Biochemist: The target is PTS sugar transporter subunit IIA from Ectothiorhodospiraceae, and the site mixes leucines and alanines with arginines and acidic side chains. How does a helical minibinder of 81 residues cover the greasy parts while accommodating the charges?

The target sequence is: MSLIEDILAPESVLCDVPATSRKRALQALAETLTRACEDDRLSDSGVVFDRLIEREHHGSTGIGQGCALPHACIEGVSCACAVFLQLAEGVDFDAPDGDPVDIVFGLLLPRISEEDNRRHLEVLAQIARLLSDRELRESLRSSSEPGQIRRIIVDAARKEGEEGGGSSAKG

The starting binder is: SERERRKREARREMRIFLRAYRGLLEEAVELGLREEFLEIFDPEEFLRFFFKSYGLGEFEDDPEFQEEFKELFREMAEEVQ

Here is the predicted structure of the unmutated complex.
Amino acid sequence: MSLIEDILAPESVLCDVPATSRKRALQALAETLTRACEDDRLSDSGVVFDRLIEREHHGSTGIGQGCALPHACIEGVSCACAVFLQLAEGVDFDAPDGDPVDIVFGLLLPRISEEDNRRHLEVLAQIARLLSDRELRESLRSSSEPGQIRRIIVDAARKEGEEGGGSSAKG
Amino acid sequence: SERERRKREARREMRIFLRAYRGLLEEAVELGLREEFLEIFDPEEFLRFFFKSYGLGEFEDDPEFQEEFKELFREMAEEVQ
């Protein structure tokens, strides 16, 4: 059972995304998250964008190696949604290693209950662990097919769920 | 030597790695979830994940080098309250 598989819809994986700046990348992410989250209260991607920007001002969501994990919570939203963007070109995210970001794995997370908060942390932790895997990053970058990219992510998440991580990855 | 060069690179990568995770821990603290975060990211699992992700398996037989990284994680965690 994988939390990522449940929240990353096939249509929420986009490739060759044209973005010239961090703000542009977060705008694209907000639009896609809004579309993916089927909640009537969330009809304006500007609201999602504002929350993503607020989070980014707290400190870059870049985690190094060309990857960023932007995320936001919207009051009253009851669903969790994920979006994966492969950017056409690397974009400066003020990441800790100074590398431009071409992989953006974004999240819109509910914050209604203590159980939601714990799941929030578990999803963020799982994505951070997956994106820190060198071989996984190489596989993702070698594909330009959204369906294939989603399968790579979901298969990796299932493997981690089988044993709790740390088994056969190679650097 | 090449082994010593790889150790210096690993130390640099760990500091970058820790900086990213410090940000996540700071967010967890704001949400009242510090202890839950540290249950997920304990020093042993953190080290294993880092070594695997950066191809540092050759240093699994160097416990002093390994302990250096676990201590860095513990220090970061103590700084974030």
């Amino acid at each position: 059972m994988s939390l990522i598989e449940d929240i990353l819809a096939p249509e929420s994986v986009l490739c060759d995304v044209p973005a010239t700046s961090r703000k542009r990348a977060l705008q694209a992410l907000a639009e896609t998250l809004t579309r993916a989250c089927e909640d009537d209260r969330l009809s304006d991607s500007g609201v999602v964008f504002d929350r993503l920007i607020e989070r980014e001002h707290h400190g870059s969501t870049g985690i190094g190696q060309g990857c960023a994990l932007p995320h936001a919570c919207i009051e009253g939203v009851s669903c969790a949604c994920a979006v994966f963007l492969q950017l056409a070109e690397g974009v400066d995210f003020d990441a800790p290693d100074g590398d431009p970001v071409d992989i953006v794995f974004g999240l819109l997370l509910p914050r209604i209950s203590e159980e939601d908060n714990r799941r929030h942390l578990e999803v963020l932790a799982q994505i951070a662990r997956l994106l820190s895997d060198r071989e996984l990053r190489e596989s993702l970058r070698s594909s330009s097919e959204p369906g294939q990219i989603r399968r790579i992510i979901v298969d990796a998440a299932r493997k981690e769920g089988e044993e709790g991580g740390g088994s056969s990855a190679k650097g | 030597s090449e082994r010593e060069r790889r150790k210096r690179e690993a130390r640099r990568e760990m500091r970058i790695f820790l900086r990213a995770y410090r940000g996540l821990l700071e967010e967890a603290v704001e949400l009242g979830l510090r202890e839950e975060f540290l249950e997920i990211f304990d020093p042993e699992e953190f080290l294993r994940f880092f070594f695997k992700s950066y191809g540092l398996g050759e240093f699994e037989d160097d416990p002093e080098f390994q302990e250096e990284f676990k201590e860095l994680f513990r220090e970061m965690a103590e700084e974030v309250q």

Structural biologist: We can follow that through mutations chosen by a script, each round compared with the reference, meaning the best design so far. Every structure and every effect on binding here is computed by a predictive model, and none is measured.

Biochemist: Take R19->K, in the binder's first helix. What does the arginine touch, and what happens?

Structural biologist: R19 lies against the target's loop residue P96 and hydrogen bonds to its backbone. The mutation is predicted to be neutral, so the reference stays. Lysine keeps the packing but loses the hydrogen bond, which suggests that this bond contributes little.

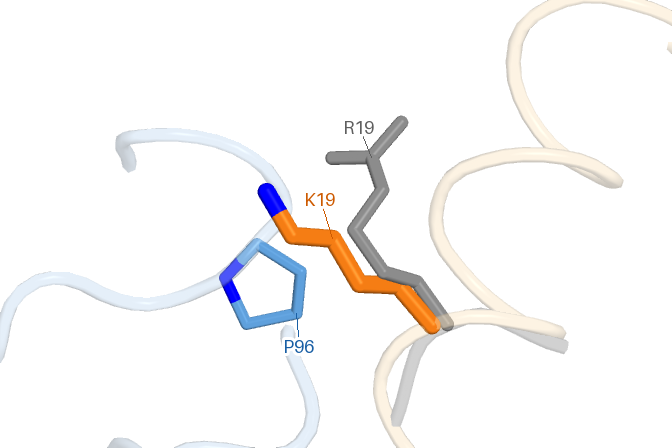
R19->K beside target P96, with the old side chain in gray, the new one in orange and target residues in blue. Here and below, any dashes link polar atoms that lie close in one sampled model; some don't hold up in repeat predictions, and the text doesn't count them.

Biochemist: What about removing a hydroxyl in the same helix, with Y21->F?

Structural biologist: Y21 rests on the target's A128. The two designs are about level by the score, and tyrosine is retained. Phenylalanine covers the same alanine, so the ring probably supplies the contact without help from the hydroxyl.

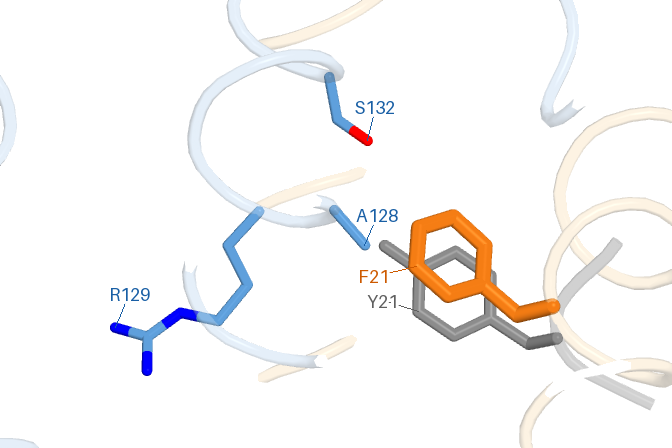
Y21->F with target A128, R129 and S132.

Biochemist: How does L33->I, in the second helix, fare?

Structural biologist: L33 sits against the target's N117 and L121. The mutant is a poorer predicted binder and is dropped. Isoleucine reaches both residues, so the contacts don't explain the loss. Branching next to the backbone may simply suit this helical position less well.

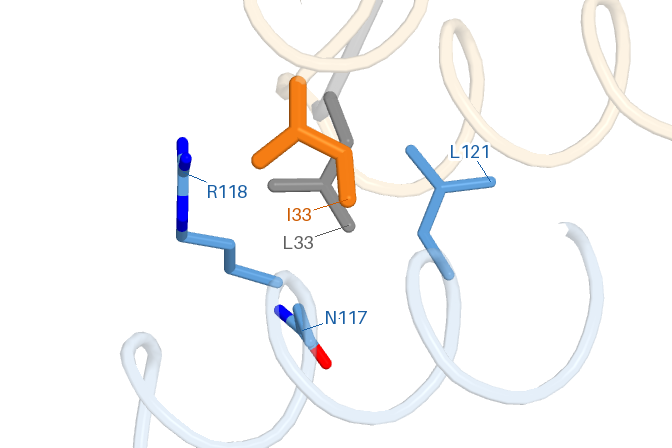
L33->I with target N117, R118 and L121.

Biochemist: E27->W exchanges a charge for a large ring. What does that do?

Structural biologist: E27, in the first helix, forms a salt bridge with the target's R55 and a hydrogen bond with H71, packing against both. The exchange is predicted to be neutral, and glutamate stays. Tryptophan gives up those polar bonds but lies across R55, H71, C73 and L124, while binder G23 gains a backbone hydrogen bond to R55. The broader packing plausibly makes up for the lost charge pair.

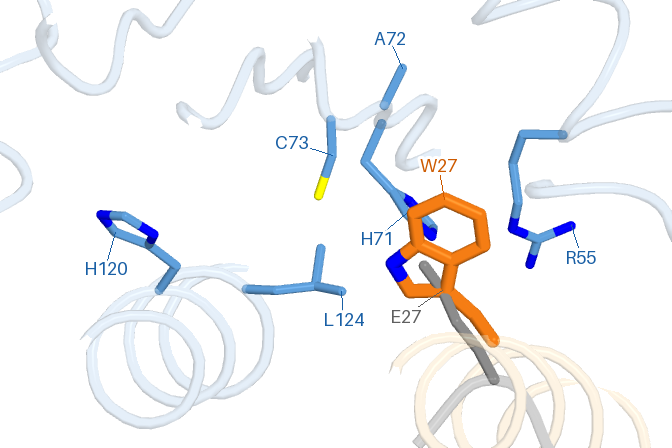
E27->W with target R55, H71, C73 and L124 among the surrounding residues.

Biochemist: And a ring at position 33, with L33->F?

Structural biologist: Again we start from leucine touching the target's N117 and L121. This version is predicted to bind worse, so leucine remains. Phenylalanine keeps N117 but loses L121. Taken with isoleucine, that suggests the position depends on leucine's shape as well as its hydrophobicity.

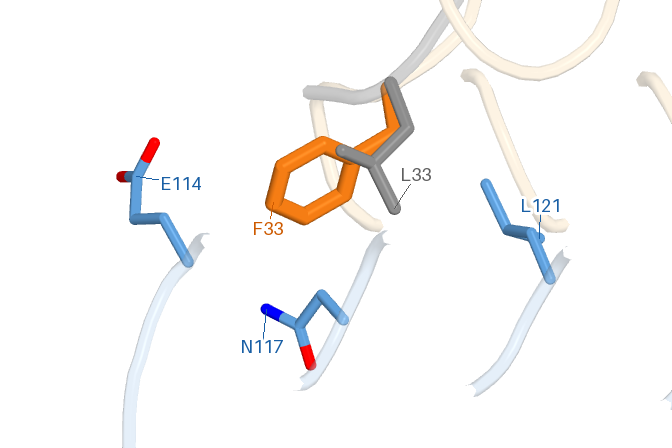
L33->F with target E114, N117 and L121.

Biochemist: Over in the third helix, what comes of S53->A?

Structural biologist: The S53 hydroxyl hydrogen bonds to the backbone of the target's S132. Removing it is predicted to be deleterious, and the mutation is discarded. Alanine makes no steady contact with the target, so the hydroxyl probably helps pin this helix in place.

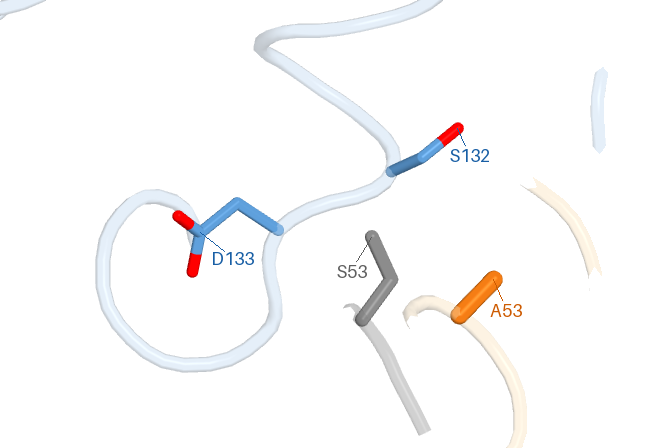
S53->A with target S132 and D133.

Biochemist: E36->D shortens an acid in the second helix by one carbon. What follows?

Structural biologist: E36 only grazes the target's L121. The mutant is predicted to bind better and becomes the reference. Aspartate packs against the target's R118 and forms a salt bridge with it, the shorter chain apparently placing the carboxylate where the arginine can use it. The binder also shifts, bringing its Y54 against the target's Q65, so the gain may extend beyond that ion pair.

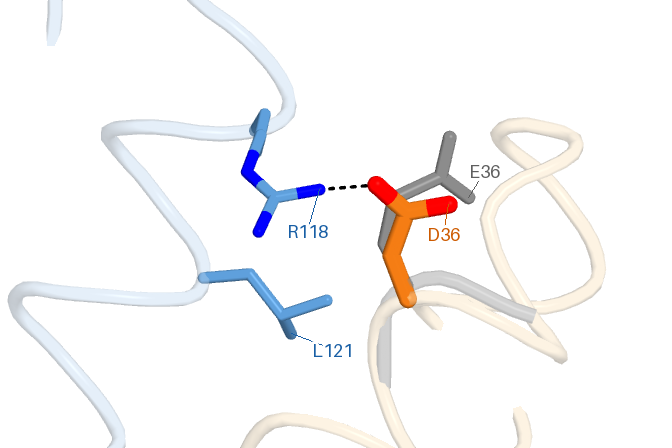
E36->D with target R118 and L121.

Biochemist: With D36 carried forward, what does A28->L do?

Structural biologist: A28, in the first helix, presents its methyl to the target's L121. The leucine version is far inferior by the score, so alanine stays. Leucine still touches L121, but binder F37 loses its contact there. I infer that space is tight and the extra bulk pushes a neighbor out of position.

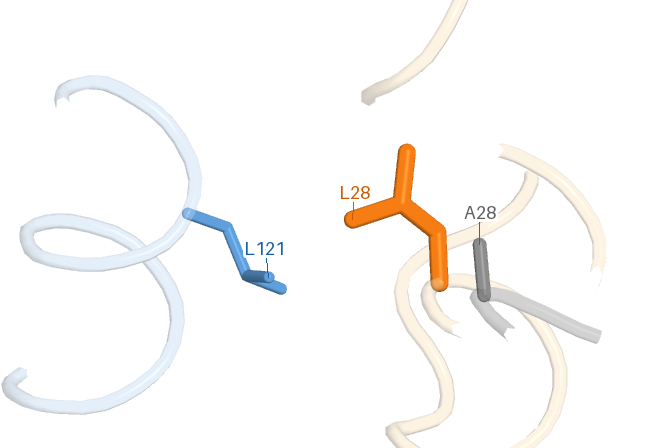
A28->L with target L121.

Biochemist: How about E27->K together with E45->L?

Structural biologist: E27 has its bonds to the target's R55 and H71, while E45, in the third helix, just brushes R129. The pair is predicted to be strongly deleterious and is dropped. No reliable binding arrangement emerges, so there are no new contacts to describe. Since tryptophan is tolerated at 27, losing that acid is unlikely to be the whole explanation. Lysine may repel R55, or removing the acid near R129 may matter, but this round cannot separate them.

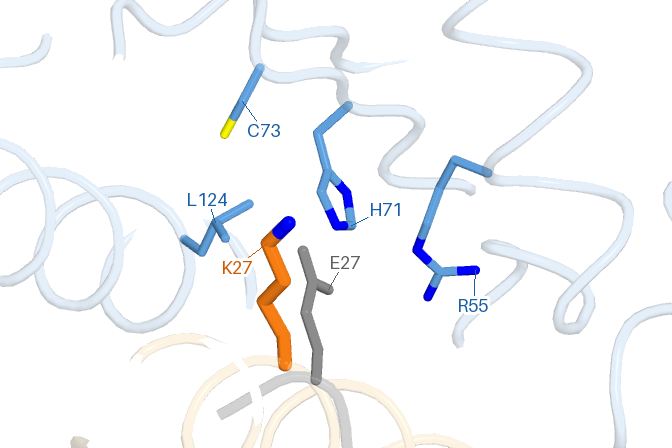
E27->K with target R55, H71, C73 and L124.

Biochemist: What happens with a hydroxyl added in the first helix, A20->S?

Structural biologist: A20 nestles against I63, in a target loop. Predicted binding is essentially unchanged, and the reference keeps alanine. Serine preserves the packing and adds a hydrogen bond to the I63 backbone. That bond may only repay the cost of taking the hydroxyl out of water.

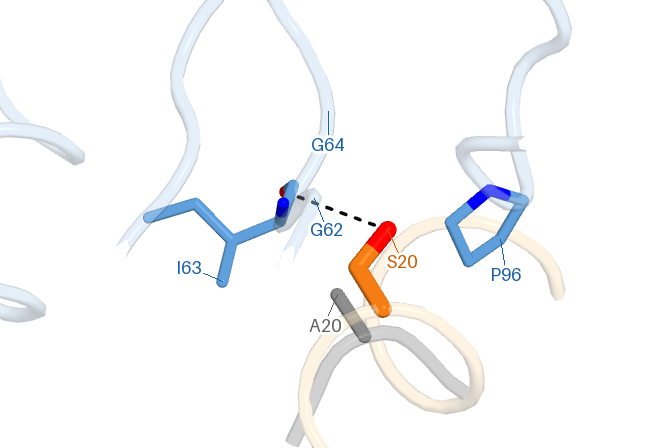
A20->S with target G62, I63, G64 and P96.

Biochemist: And F49->H, in the third helix?

Structural biologist: F49 leans on the target's R129. Histidine gives a poorer predicted binder and is not kept. It touches D133 instead, and the binder shifts. New hydrogen bonds form from binder E13 to Q65 and from Y54 to R137, but binder K52 loses its salt bridge to D133, and S53 loses its packing and backbone-to-backbone bond with S132. A nonpolar side chain on R129 probably holds this helix in register more effectively.

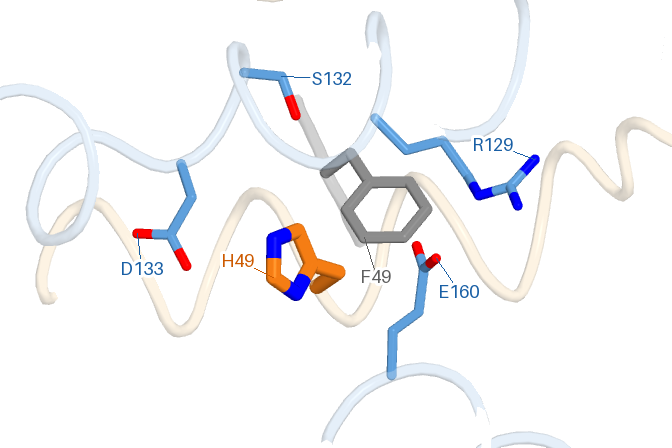
F49->H with target R129, S132, D133 and E160.

Biochemist: What does the same substitution do in the loop before that helix, F41->H?

Structural biologist: F41 covers the target's A125. This design is predicted to bind far worse, so phenylalanine stays. Histidine touches A125 and R129, but binder I40 comes off L121, and the S53 backbone loses its bonds to S132 and R137. A polar ring is probably a poor cover for this nonpolar spot, and the disturbance seems to spread along the interface.

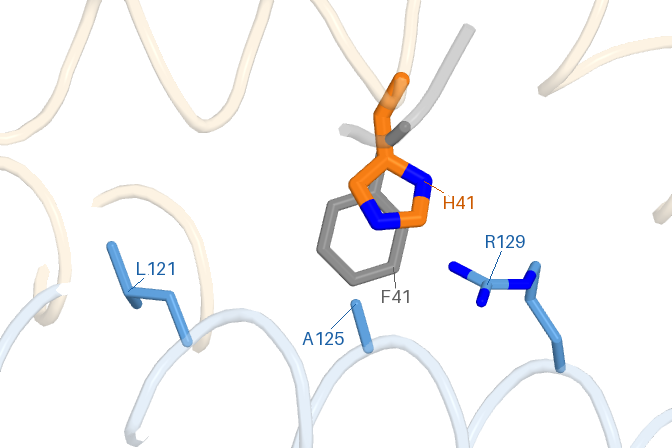
F41->H with target L121, A125 and R129.

Biochemist: Asparagine can hydrogen bond too. How does S53->N compare?

Structural biologist: In the current reference, S53 uses both backbone and side chain to bond with the target's S132 backbone and with R137. The mutant is inferior by the score and is set aside. Asparagine touches S132 and D133 without those bonds, and both the K52 salt bridge and the Y54 contact with Q65 disappear. Alongside alanine, this suggests the site needs a hydrogen-bonding group with serine's short reach.

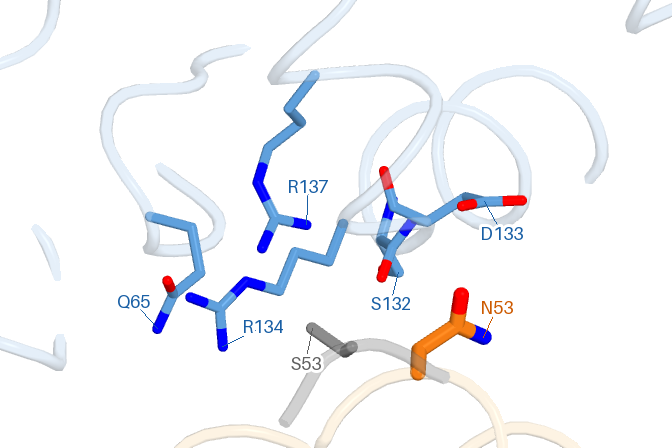
S53->N with target Q65, S132, D133, R134 and R137.

Biochemist: What about L31->M combined with F49->M?

Structural biologist: L31, in the first helix, contacts the target's N117, and F49 lies on R129. Together they give a far better predicted binder, which becomes the reference. M31 still contacts N117, while M49 spreads over A128, R129 and S132, and Y54 leaves Q65. A flexible, nonpolar methionine may follow that helical surface more closely than either ring tried at 49. Neither mutation appears alone, though, so the credit belongs to the pair.

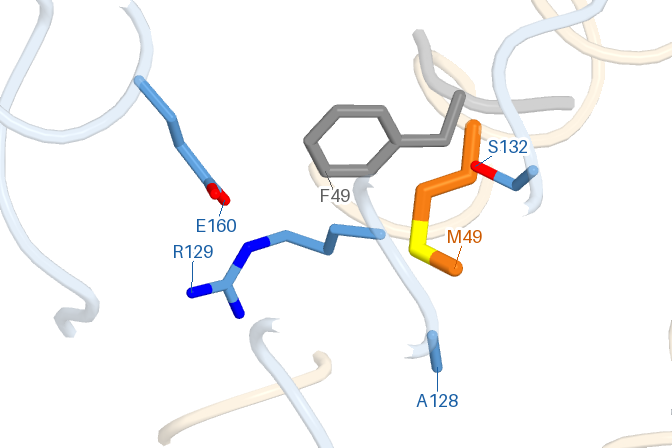
F49->M with target A128, R129, S132 and E160.

Biochemist: On that background, what is the effect of F41->L?

Structural biologist: F41 still sits on the target's A125. The mutation is predicted to be deleterious and is not adopted. Leucine moves onto L121, and although binder L24 and A20 gain packing, F37 loses L121, L33 loses N117, and S53 loses a hydrogen bond to S132. With histidine also inferior, the position seems to need both the size and the nonpolar face of phenylalanine.

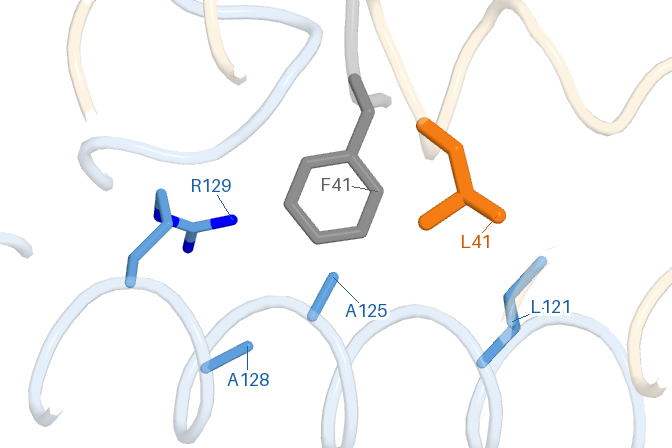
F41->L with target L121, A125, A128 and R129.

Biochemist: Where does that leave the design?

Structural biologist: The best overall carries E36->D, L31->M and F49->M. It is predicted to bind far better than the start, and its modelled interface is confident.

Its sequence is: SERERRKREARREMRIFLRAYRGLLEEAVEMGLREDFLEIFDPEEFLRMFFKSYGLGEFEDDPEFQEEFKELFREMAEEVQ

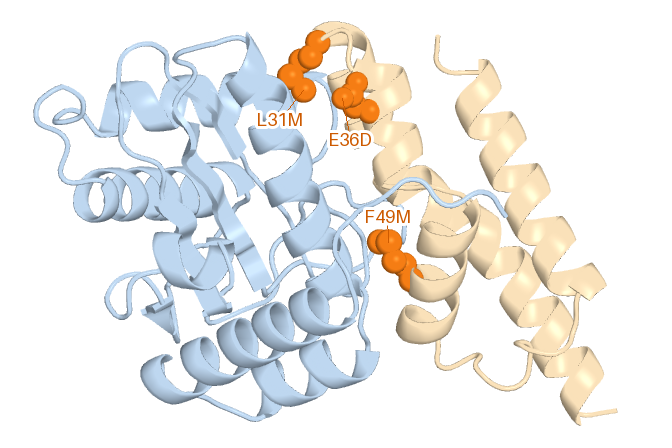
The final complex, with the target in pale blue, the binder in pale orange and side chains that differ from the start as orange spheres.

Biochemist: So what does this target want from a binder?

Structural biologist: The predictions favor a closely fitted nonpolar center on the target helix running from N117 to R129. On the binder, that means a small A28 beside F37 and I40 over L121, leucine at 33, phenylalanine at 41 over A125, and methionines at 31 and 49, supported as a pair.

Around that center, they favor a short acid at 36 facing the target's R118, and serine at 53 bonding to S132 and R137. The final model also pairs binder E39 with R118, E45 with R129 and K52 with D133, though none of these is tested alone. There is more freedom in the first helix, where lysine at 19, serine at 20, phenylalanine at 21 and tryptophan at 27 are each tolerated.

The predictions argue against bulk at 28, isoleucine or phenylalanine at 33, histidine at 41 or 49, leucine at 41, alanine or asparagine at 53, and combining lysine at 27 with leucine at 45.